User: What surface does this nanobody cover on DctD, the C4-dicarboxylate transport transcriptional regulatory protein from Zetaproteobacteria?

Target: MPIYIVDDNSDLSEFLSCLLTDIGYTTHSFSHPSDAIAHMQKTRQKPSILITDYNLPAMNGFELHLKALSLFENIKTIVISGRNVSEKIGKLHFLQKPFSPDEIAQLIQSIKTNDE

Starting nanobody: EVQLVESGGGVVQPGRSLRLSCAASGFLFGHYYMHWVRQAPGKGLEWIGNIRVRDRTDYNPSLKSLVTISRDDSTNTLYLQMNSLRAEDTAIYYCARGGGVGVENPHDIGYFDSWGKGTLVTVSS

Predicted structure:
Amino acid sequence: MPIYIVDDNSDLSEFLSCLLTDIGYTTHSFSHPSDAIAHMQKTRQKPSILITDYNLPAMNGFELHLKALSLFENIKTIVISGRNVSEKIGKLHFLQKPFSPDEIAQLIQSIKTNDE
Amino acid sequence: EVQLVESGGGVVQPGRSLRLSCAASGFLFGHYYMHWVRQAPGKGLEWIGNIRVRDRTDYNPSLKSLVTISRDDSTNTLYLQMNSLRAEDTAIYYCARGGGVGVENPHDIGYFDSWGKGTLVTVSS
Repeated sequence: MPIYIVDDNSDLSEFLSCLLTDIGYTTHSFSHPSDAIAHMQKTRQKPSILITDYNLPAMNGFELHLKALSLFENIKTIVISGRNVSEKIGKLHFLQKPFSPDEIAQLIQSIKTNDE
Repeated sequence: EVQLVESGGGVVQPGRSLRLSCAASGFLFGHYYMHWVRQAPGKGLEWIGNIRVRDRTDYNPSLKSLVTISRDDSTNTLYLQMNSLRAEDTAIYYCARGGGVGVENPHDIGYFDSWGKGTLVTVSS
């Protein structure tokens, strides 16, 4: 079950892919939210976690989460932002930039543990 | 405990090369951005460059022709290769760990959360 990474910042996207692969996850990275949605539609593969920047081309990360919900139930989503947008994303997980490798790894492990 | 220990400093003649090492421990070395910074006598801290995931590097434009940063994740060691050294390269050289990702200015030393004690390089005849 892959983790999806949706962020138009290529350095951050590569960091997340590298970190998550190293700790045992399969990842798919997308620089545009429409590509992530198209991939979900084509493969019919539910992401185990959707990691998205809040600020994306064409839509925000909460809107991307809602589009993913139209395809699959129980989407687990982490929203990343430089600003505190927690009031704009409901009950989704939030990680404020800058964050350390340990912070994102611990958050993902927490989500996976509680998803049993 | 995070530890960074620089080595390889010393006295070197102008025009020669020198390789500095930084032994890292206490953290997942390959996942953190790692930096070299120097401080010449009577001067402020000068960022030299960094190395990131997949061994991508960025350099201070004024120094990029003189230096190469590399690392060996199997030994948790960061390297700084310096070439064609001049007297103005006399400085204490520090390695530092970047404290987070997604910063607006990744070479802002204010975001470095762990520093070594430095190693002195003296370029003298």

Model: It covers a hydrophobic patch formed by target Leu12, Phe15, Cys18, Leu19, Pro98, Phe99 and Pro101, bordered by the acidic Glu14, Asp22 and Asp102. Numbering is sequential along each chain, not an antibody scheme. All structures and outcomes here are computed rather than measured.

User: Binder Gly102, in CDR3, grazes target Lys97. Does Gly102Ile bind more tightly than the start?

Model: No, predicted binding is weaker. The variant has no reliable pose, so contacts cannot explain the loss.

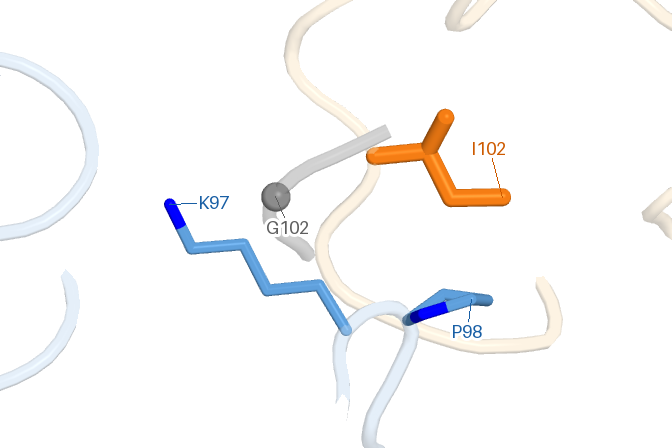
Gly102Ile near target Lys97 and Pro98, with the old residue gray, the new one orange and the target's residues blue. The close-ups each come from a single predicted structure, whose polar contacts are dashed; the text counts only contacts that most of the models share.

User: Tighter or looser after Gly102Asp, beside that same target lysine?

Model: Looser in the prediction, so the start remains the working design. No dependable pose emerges. Glycine's smallness or flexibility may matter more than a complementary charge.

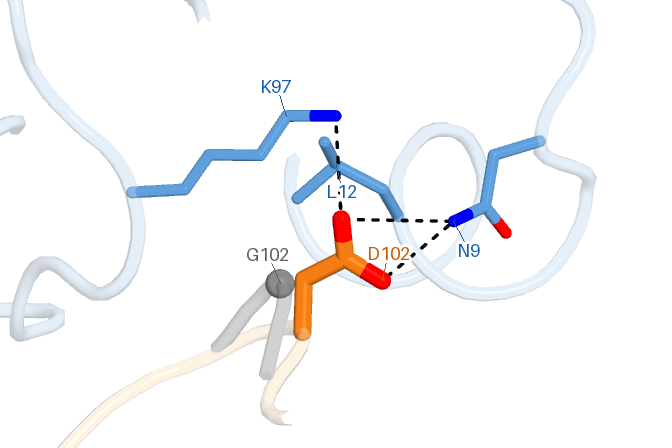
Gly102Asp with target Asn9, Leu12 and Lys97.

User: Binder Leu28 in CDR1 brushes target Asp102, and Val103 in CDR3 rests against target Pro98. Does Leu28Pro+Val103Tyr outperform the working design?

Model: It is predicted to, and becomes the working design. Both positions keep their partners. An aromatic ring may cover the target proline better, or binder Pro28 may stiffen CDR1, but their effects cannot be separated.

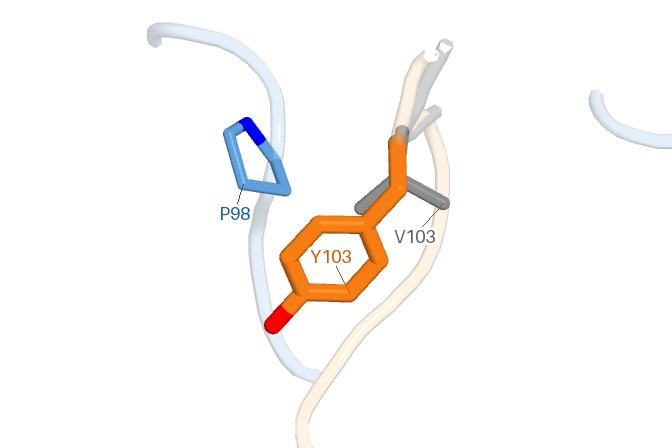
Val103Tyr beside target Pro98.

User: Binder Tyr32 in CDR1 touches target Pro101 and hydrogen-bonds to Asp102. Binder Val101 in CDR3 nestles against target Leu12, Phe15 and Phe99, with a backbone-to-backbone hydrogen bond to the last. Does Tyr32Arg+Val101Leu strengthen or weaken the complex?

Model: It greatly weakens the modelled complex. No convincing pose remains. Leucine may fit the hydrophobic patch poorly, or arginine may be no substitute for the ring.

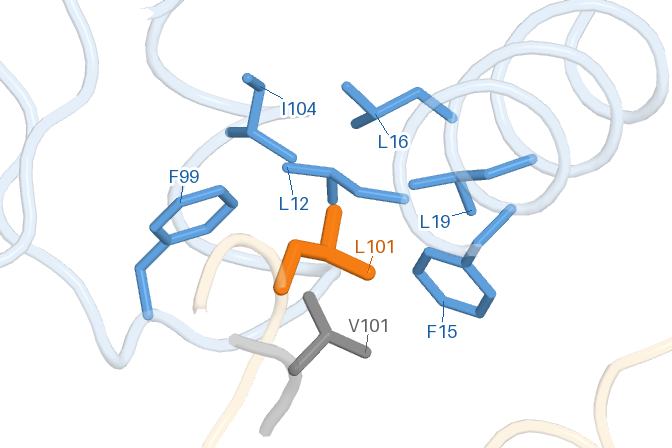
Val101Leu among target Leu12, Phe15, Leu16, Leu19 and Phe99.

User: Binder Tyr33 in CDR1 lies against target Phe15, and Arg56 in CDR2 forms a salt bridge with target Glu14. Is Tyr33Trp+Arg56Tyr a stronger binder?

Model: No, it is predicted to be far weaker. Its placement is uncertain, but losing the charge pair or crowding the target phenylalanine could be responsible.

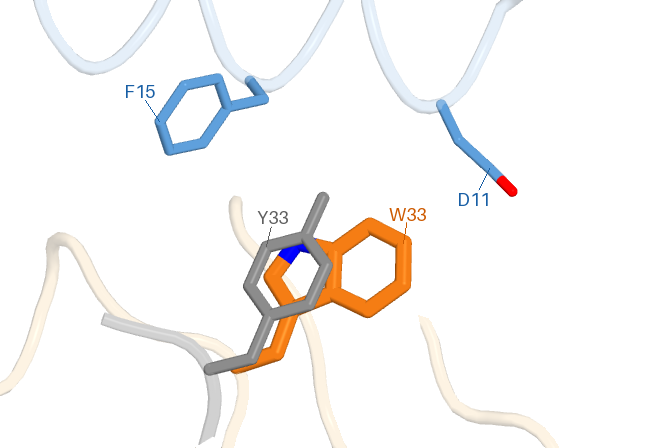
Tyr33Trp with target Asp11 and Phe15.

User: Binder Gly102 now skims target Lys97 and Pro98. Does Gly102Tyr tend to improve or spoil binding?

Model: It spoils predicted binding badly, leaving no trustworthy pose. With branched, acidic and aromatic replacements all losing, the loop probably needs glycine's backbone freedom or small size.

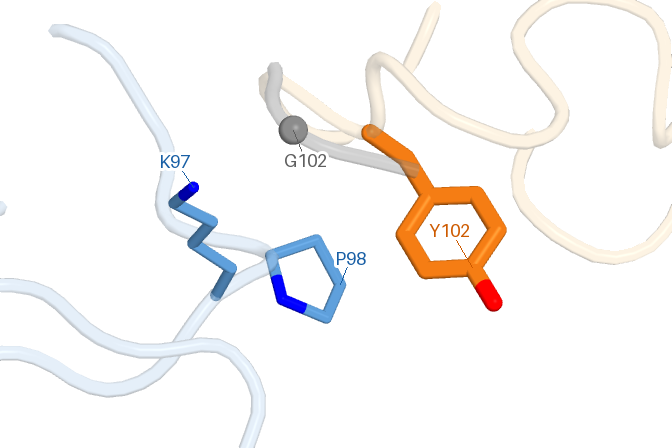
Gly102Tyr near target Lys97 and Pro98.

User: Binder His31 in CDR1 contacts target Leu19 and Pro101 and hydrogen-bonds to Asp22. Does His31Ile+Gly102Gln, which also replaces that glycine, bind more tightly?

Model: No, computed binding is much weaker, and the pose is unresolved. Isoleucine cannot supply histidine's hydrogen bond, though losing the glycine might be enough to explain the drop.

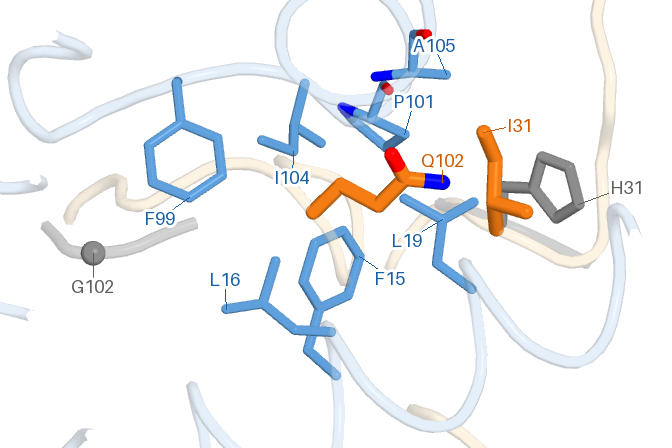
His31Ile+Gly102Gln laid onto the earlier design's pose, with target Phe15, Leu19, Phe99 and Pro101.

User: Binder Pro28 grazes target Asp102, while His31 holds target Leu19, Asp22 and Pro101. Tighter or looser after Pro28Leu+His31Tyr?

Model: Looser, by prediction. The restored leucine makes the same glancing contact, while tyrosine keeps histidine's partners and hydrogen bond and adds target Cys18. These contacts do not explain the loss, which could come from either edit.

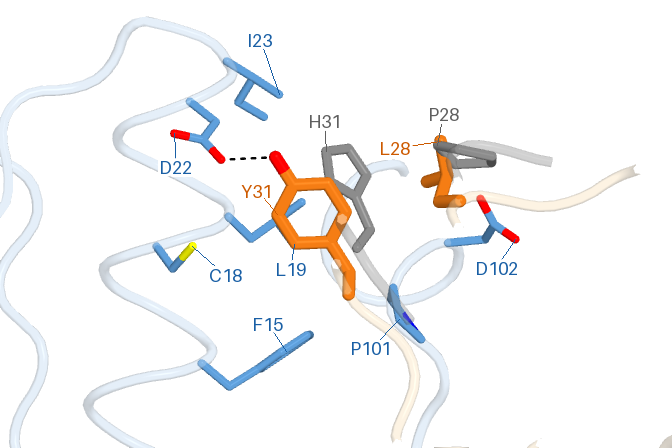
Pro28Leu+His31Tyr with target Cys18, Leu19, Asp22, Pro101 and Asp102.

User: Binder Gly98, early in CDR3, has no lasting target contact. Does Gly98Ala outperform the working design?

Model: It does in the prediction, and the edit is carried forward. Alanine makes no steady contact either, so the benefit may be indirect, perhaps from restricting the loop's base.

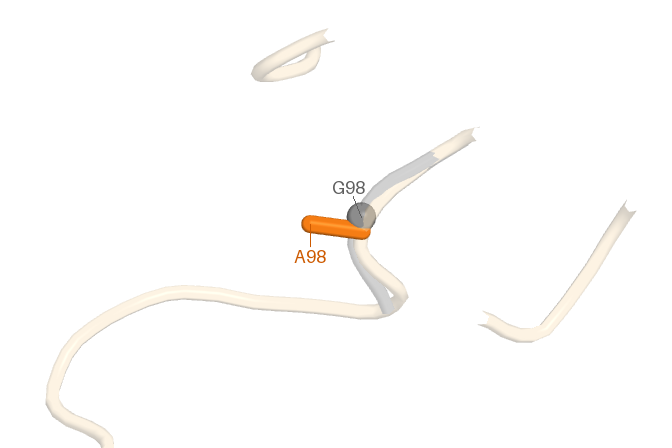
Gly98Ala, with no target residue close enough to draw.

User: Binder Gly100 in CDR3 lightly touches target Phe99, Ser100 and Pro101, and binder Tyr103 covers target Pro98. Does Gly100Asp+Tyr103Gly strengthen or weaken the complex?

Model: It sharply weakens the predicted complex, with no reliable pose. Removing the ring probably sacrifices packing, and aspartate may be unwelcome near an acidic surface.

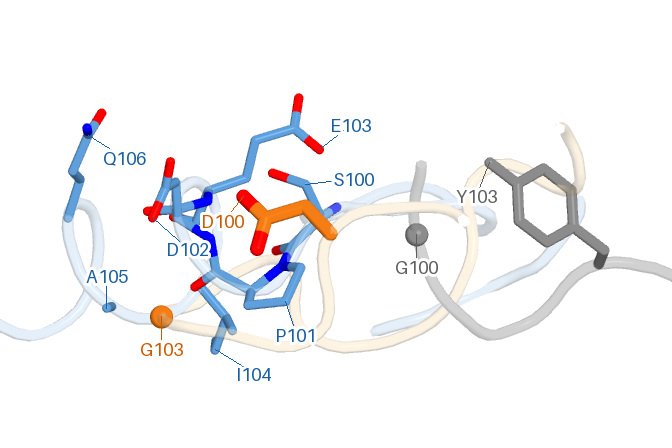
Gly100Asp+Tyr103Gly laid onto the earlier design's pose, with target Ser100, Pro101, Asp102 and Glu103.

User: Binder Gly102 still brushes target Lys97 and Pro98. Is Gly102Asn a stronger binder?

Model: No, it is expected to be far weaker. Asparagine only grazes target Pro98, which binder Tyr111 now leans on. Binder His31 loses its hydrogen bond to target Asp22, and binder Arg54 loses its packing and salt bridge with target Glu14. Changing this glycine seems to disturb the other loops too.

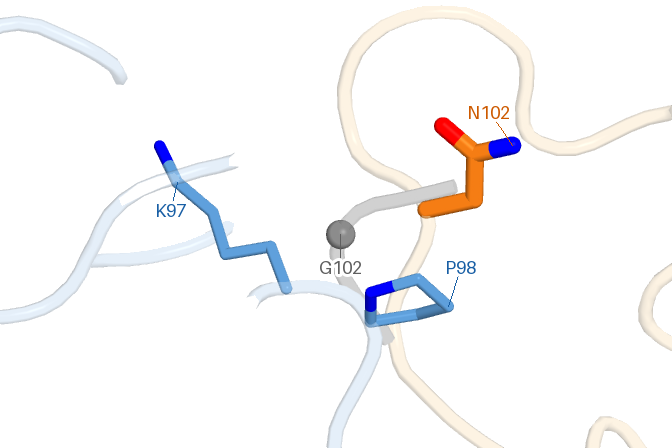
Gly102Asn beside target Lys97 and Pro98.

User: Binder His31 and Tyr32 both touch target Pro101 and hydrogen-bond to target Asp22 and Asp102, respectively. Does His31Gln+Tyr32Ser improve or spoil binding?

Model: It spoils modelled binding severely, and no clear pose emerges. Both replacements can form hydrogen bonds, which suggests that the shape or reach of at least one ring matters.

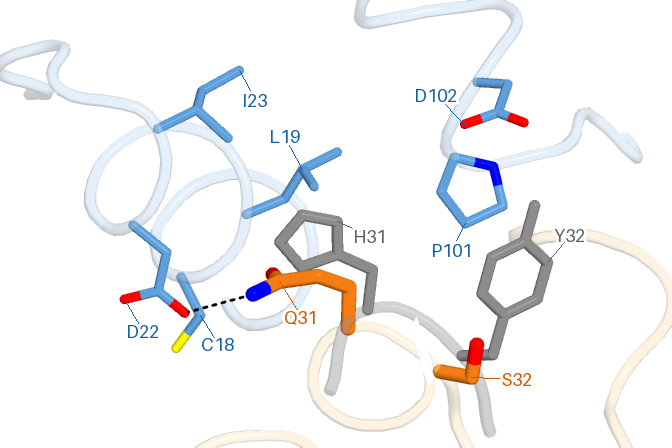
His31Gln+Tyr32Ser with target Leu19, Asp22, Pro101 and Asp102.

User: Binder Tyr33 now hydrogen-bonds to target Asp11 besides touching Phe15, and binder Tyr103 sits on target Pro98. Does Tyr33Met+Tyr103Ile outperform the working design?

Model: No, it is predicted to underperform. Methionine makes no steady contact, isoleucine and binder Tyr111 both meet target Pro98, and binder His31 loses its bond to target Asp22. The lost contacts plausibly outweigh the added packing.

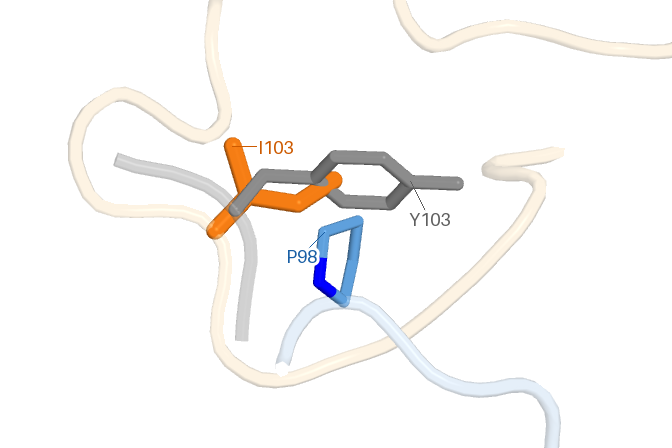
Tyr103Ile beside target Pro98.

User: Binder Gly110 and Tyr111, late in CDR3, have no persistent target contacts in the working design. Does Gly110Ser+Tyr111Gly strengthen or weaken the complex?

Model: It strengthens the computed complex, and both edits join the working design. Neither new residue steadily touches the target, so contacts offer no explanation; a change in the loop's preferred shape is possible.

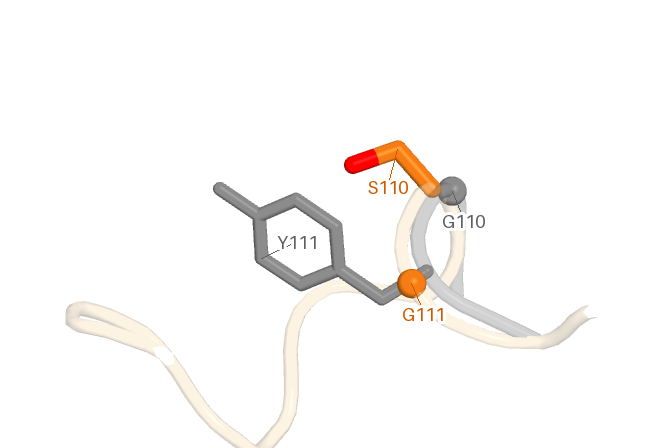
Gly110Ser+Tyr111Gly, with no target residue near enough to draw.

User: Binder His31 still meets target Leu19, Asp22 and Pro101, and binder Val101 meets target Leu12, Phe15 and Phe99. Does His31Tyr+Val101Pro bind more tightly?

Model: No, predicted binding is far weaker, and the pose shifts. Binder Tyr31 bonds to target Asp22 but trades target Pro101 for Phe15 and Cys18. The new proline lies on target Pro98, which binder Tyr103 leaves for target Leu12, Phe15 and the Phe99 backbone. Binder Tyr33 loses target Phe15. Proline lacks a backbone NH, which may break valine's backbone pairing, though neither edit is isolated.

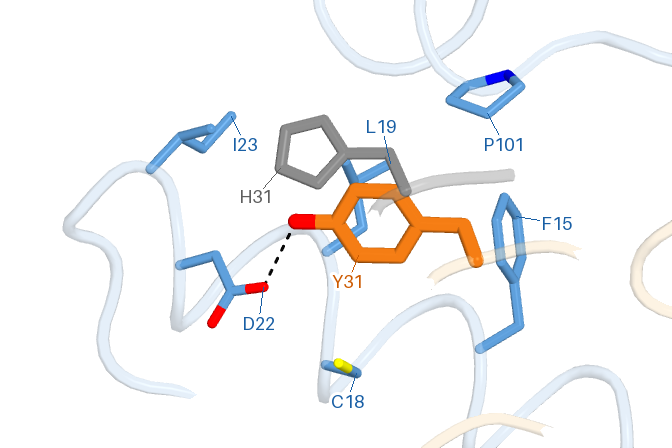
His31Tyr with target Phe15, Cys18, Leu19, Asp22 and Pro101.

User: Binder Gly100 skims target Phe99, Ser100 and Pro101, while Glu104 in CDR3 has no stable contact. Tighter or looser after Gly100Lys+Glu104Asp?

Model: Neither, really, in the prediction, so the working design stays. Lysine lies along target Pro98, Phe99 and Ser100, and aspartate finds no steady partner. The extra packing may merely offset the cost of ordering a long side chain.

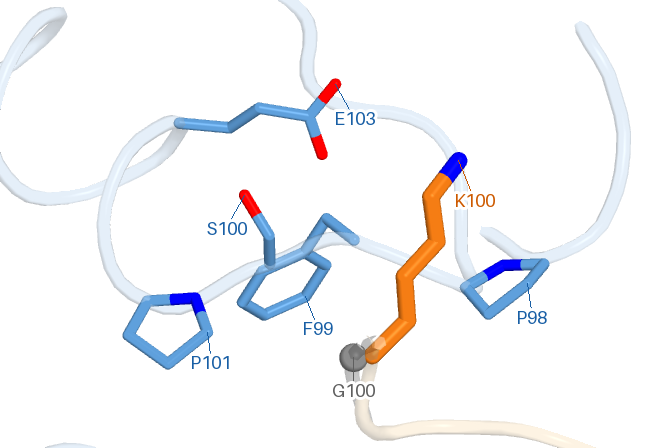
Gly100Lys with target Pro98, Phe99, Ser100, Pro101 and Glu103.

User: Which design is best overall?

Model: The one carrying Leu28Pro+Gly98Ala+Val103Tyr+Gly110Ser+Tyr111Gly. It is predicted to bind far better than the start, with a confidently modelled interface.

Final nanobody: EVQLVESGGGVVQPGRSLRLSCAASGFPFGHYYMHWVRQAPGKGLEWIGNIRVRDRTDYNPSLKSLVTISRDDSTNTLYLQMNSLRAEDTAIYYCARAGGVGYENPHDISGFDSWGKGTLVTVSS

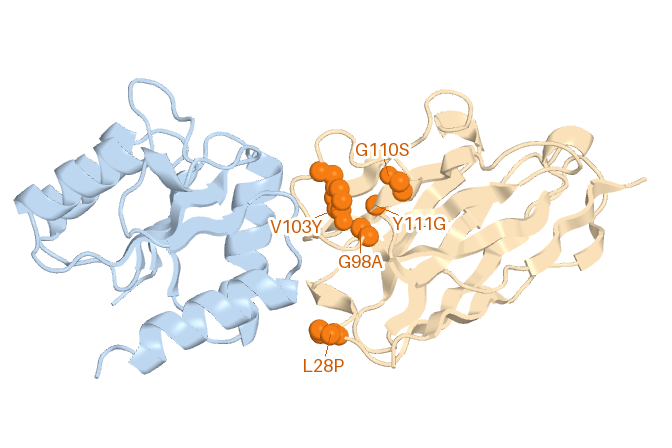
The whole final complex, with the target pale blue, the binder pale orange and side chains that differ from the start as orange spheres.

User: What does this target want from a binder?

Model: The predictions favor a hydrophobic center with polar partners for the acidic rim. In CDR3, that means compact Val101 against target Leu12, Phe15 and Phe99, its backbone hydrogen bond intact, and an aromatic binder Tyr103 on target Pro98. In CDR1, they favor polar rings: His31 bonding to target Asp22, Tyr32 on target Pro101, and Tyr33 spanning target Asp11 and Phe15. CDR2 supplies Val53 against target Phe15 and Cys18, plus positive charge, with Arg52 pairing with target Asp11, and Arg54 and Arg56 with target Glu14. Most of these preferences rest on paired edits or contacts alone.

The clearest thing to avoid is replacing binder Gly102. Designs that remove the rings, change binder Val101 or give up binder Arg56 also fare worse. Extra contacts do not guarantee better predicted binding, whereas CDR3 residues without steady contacts can help, as with Ala98 and the Ser110 and Gly111 pair.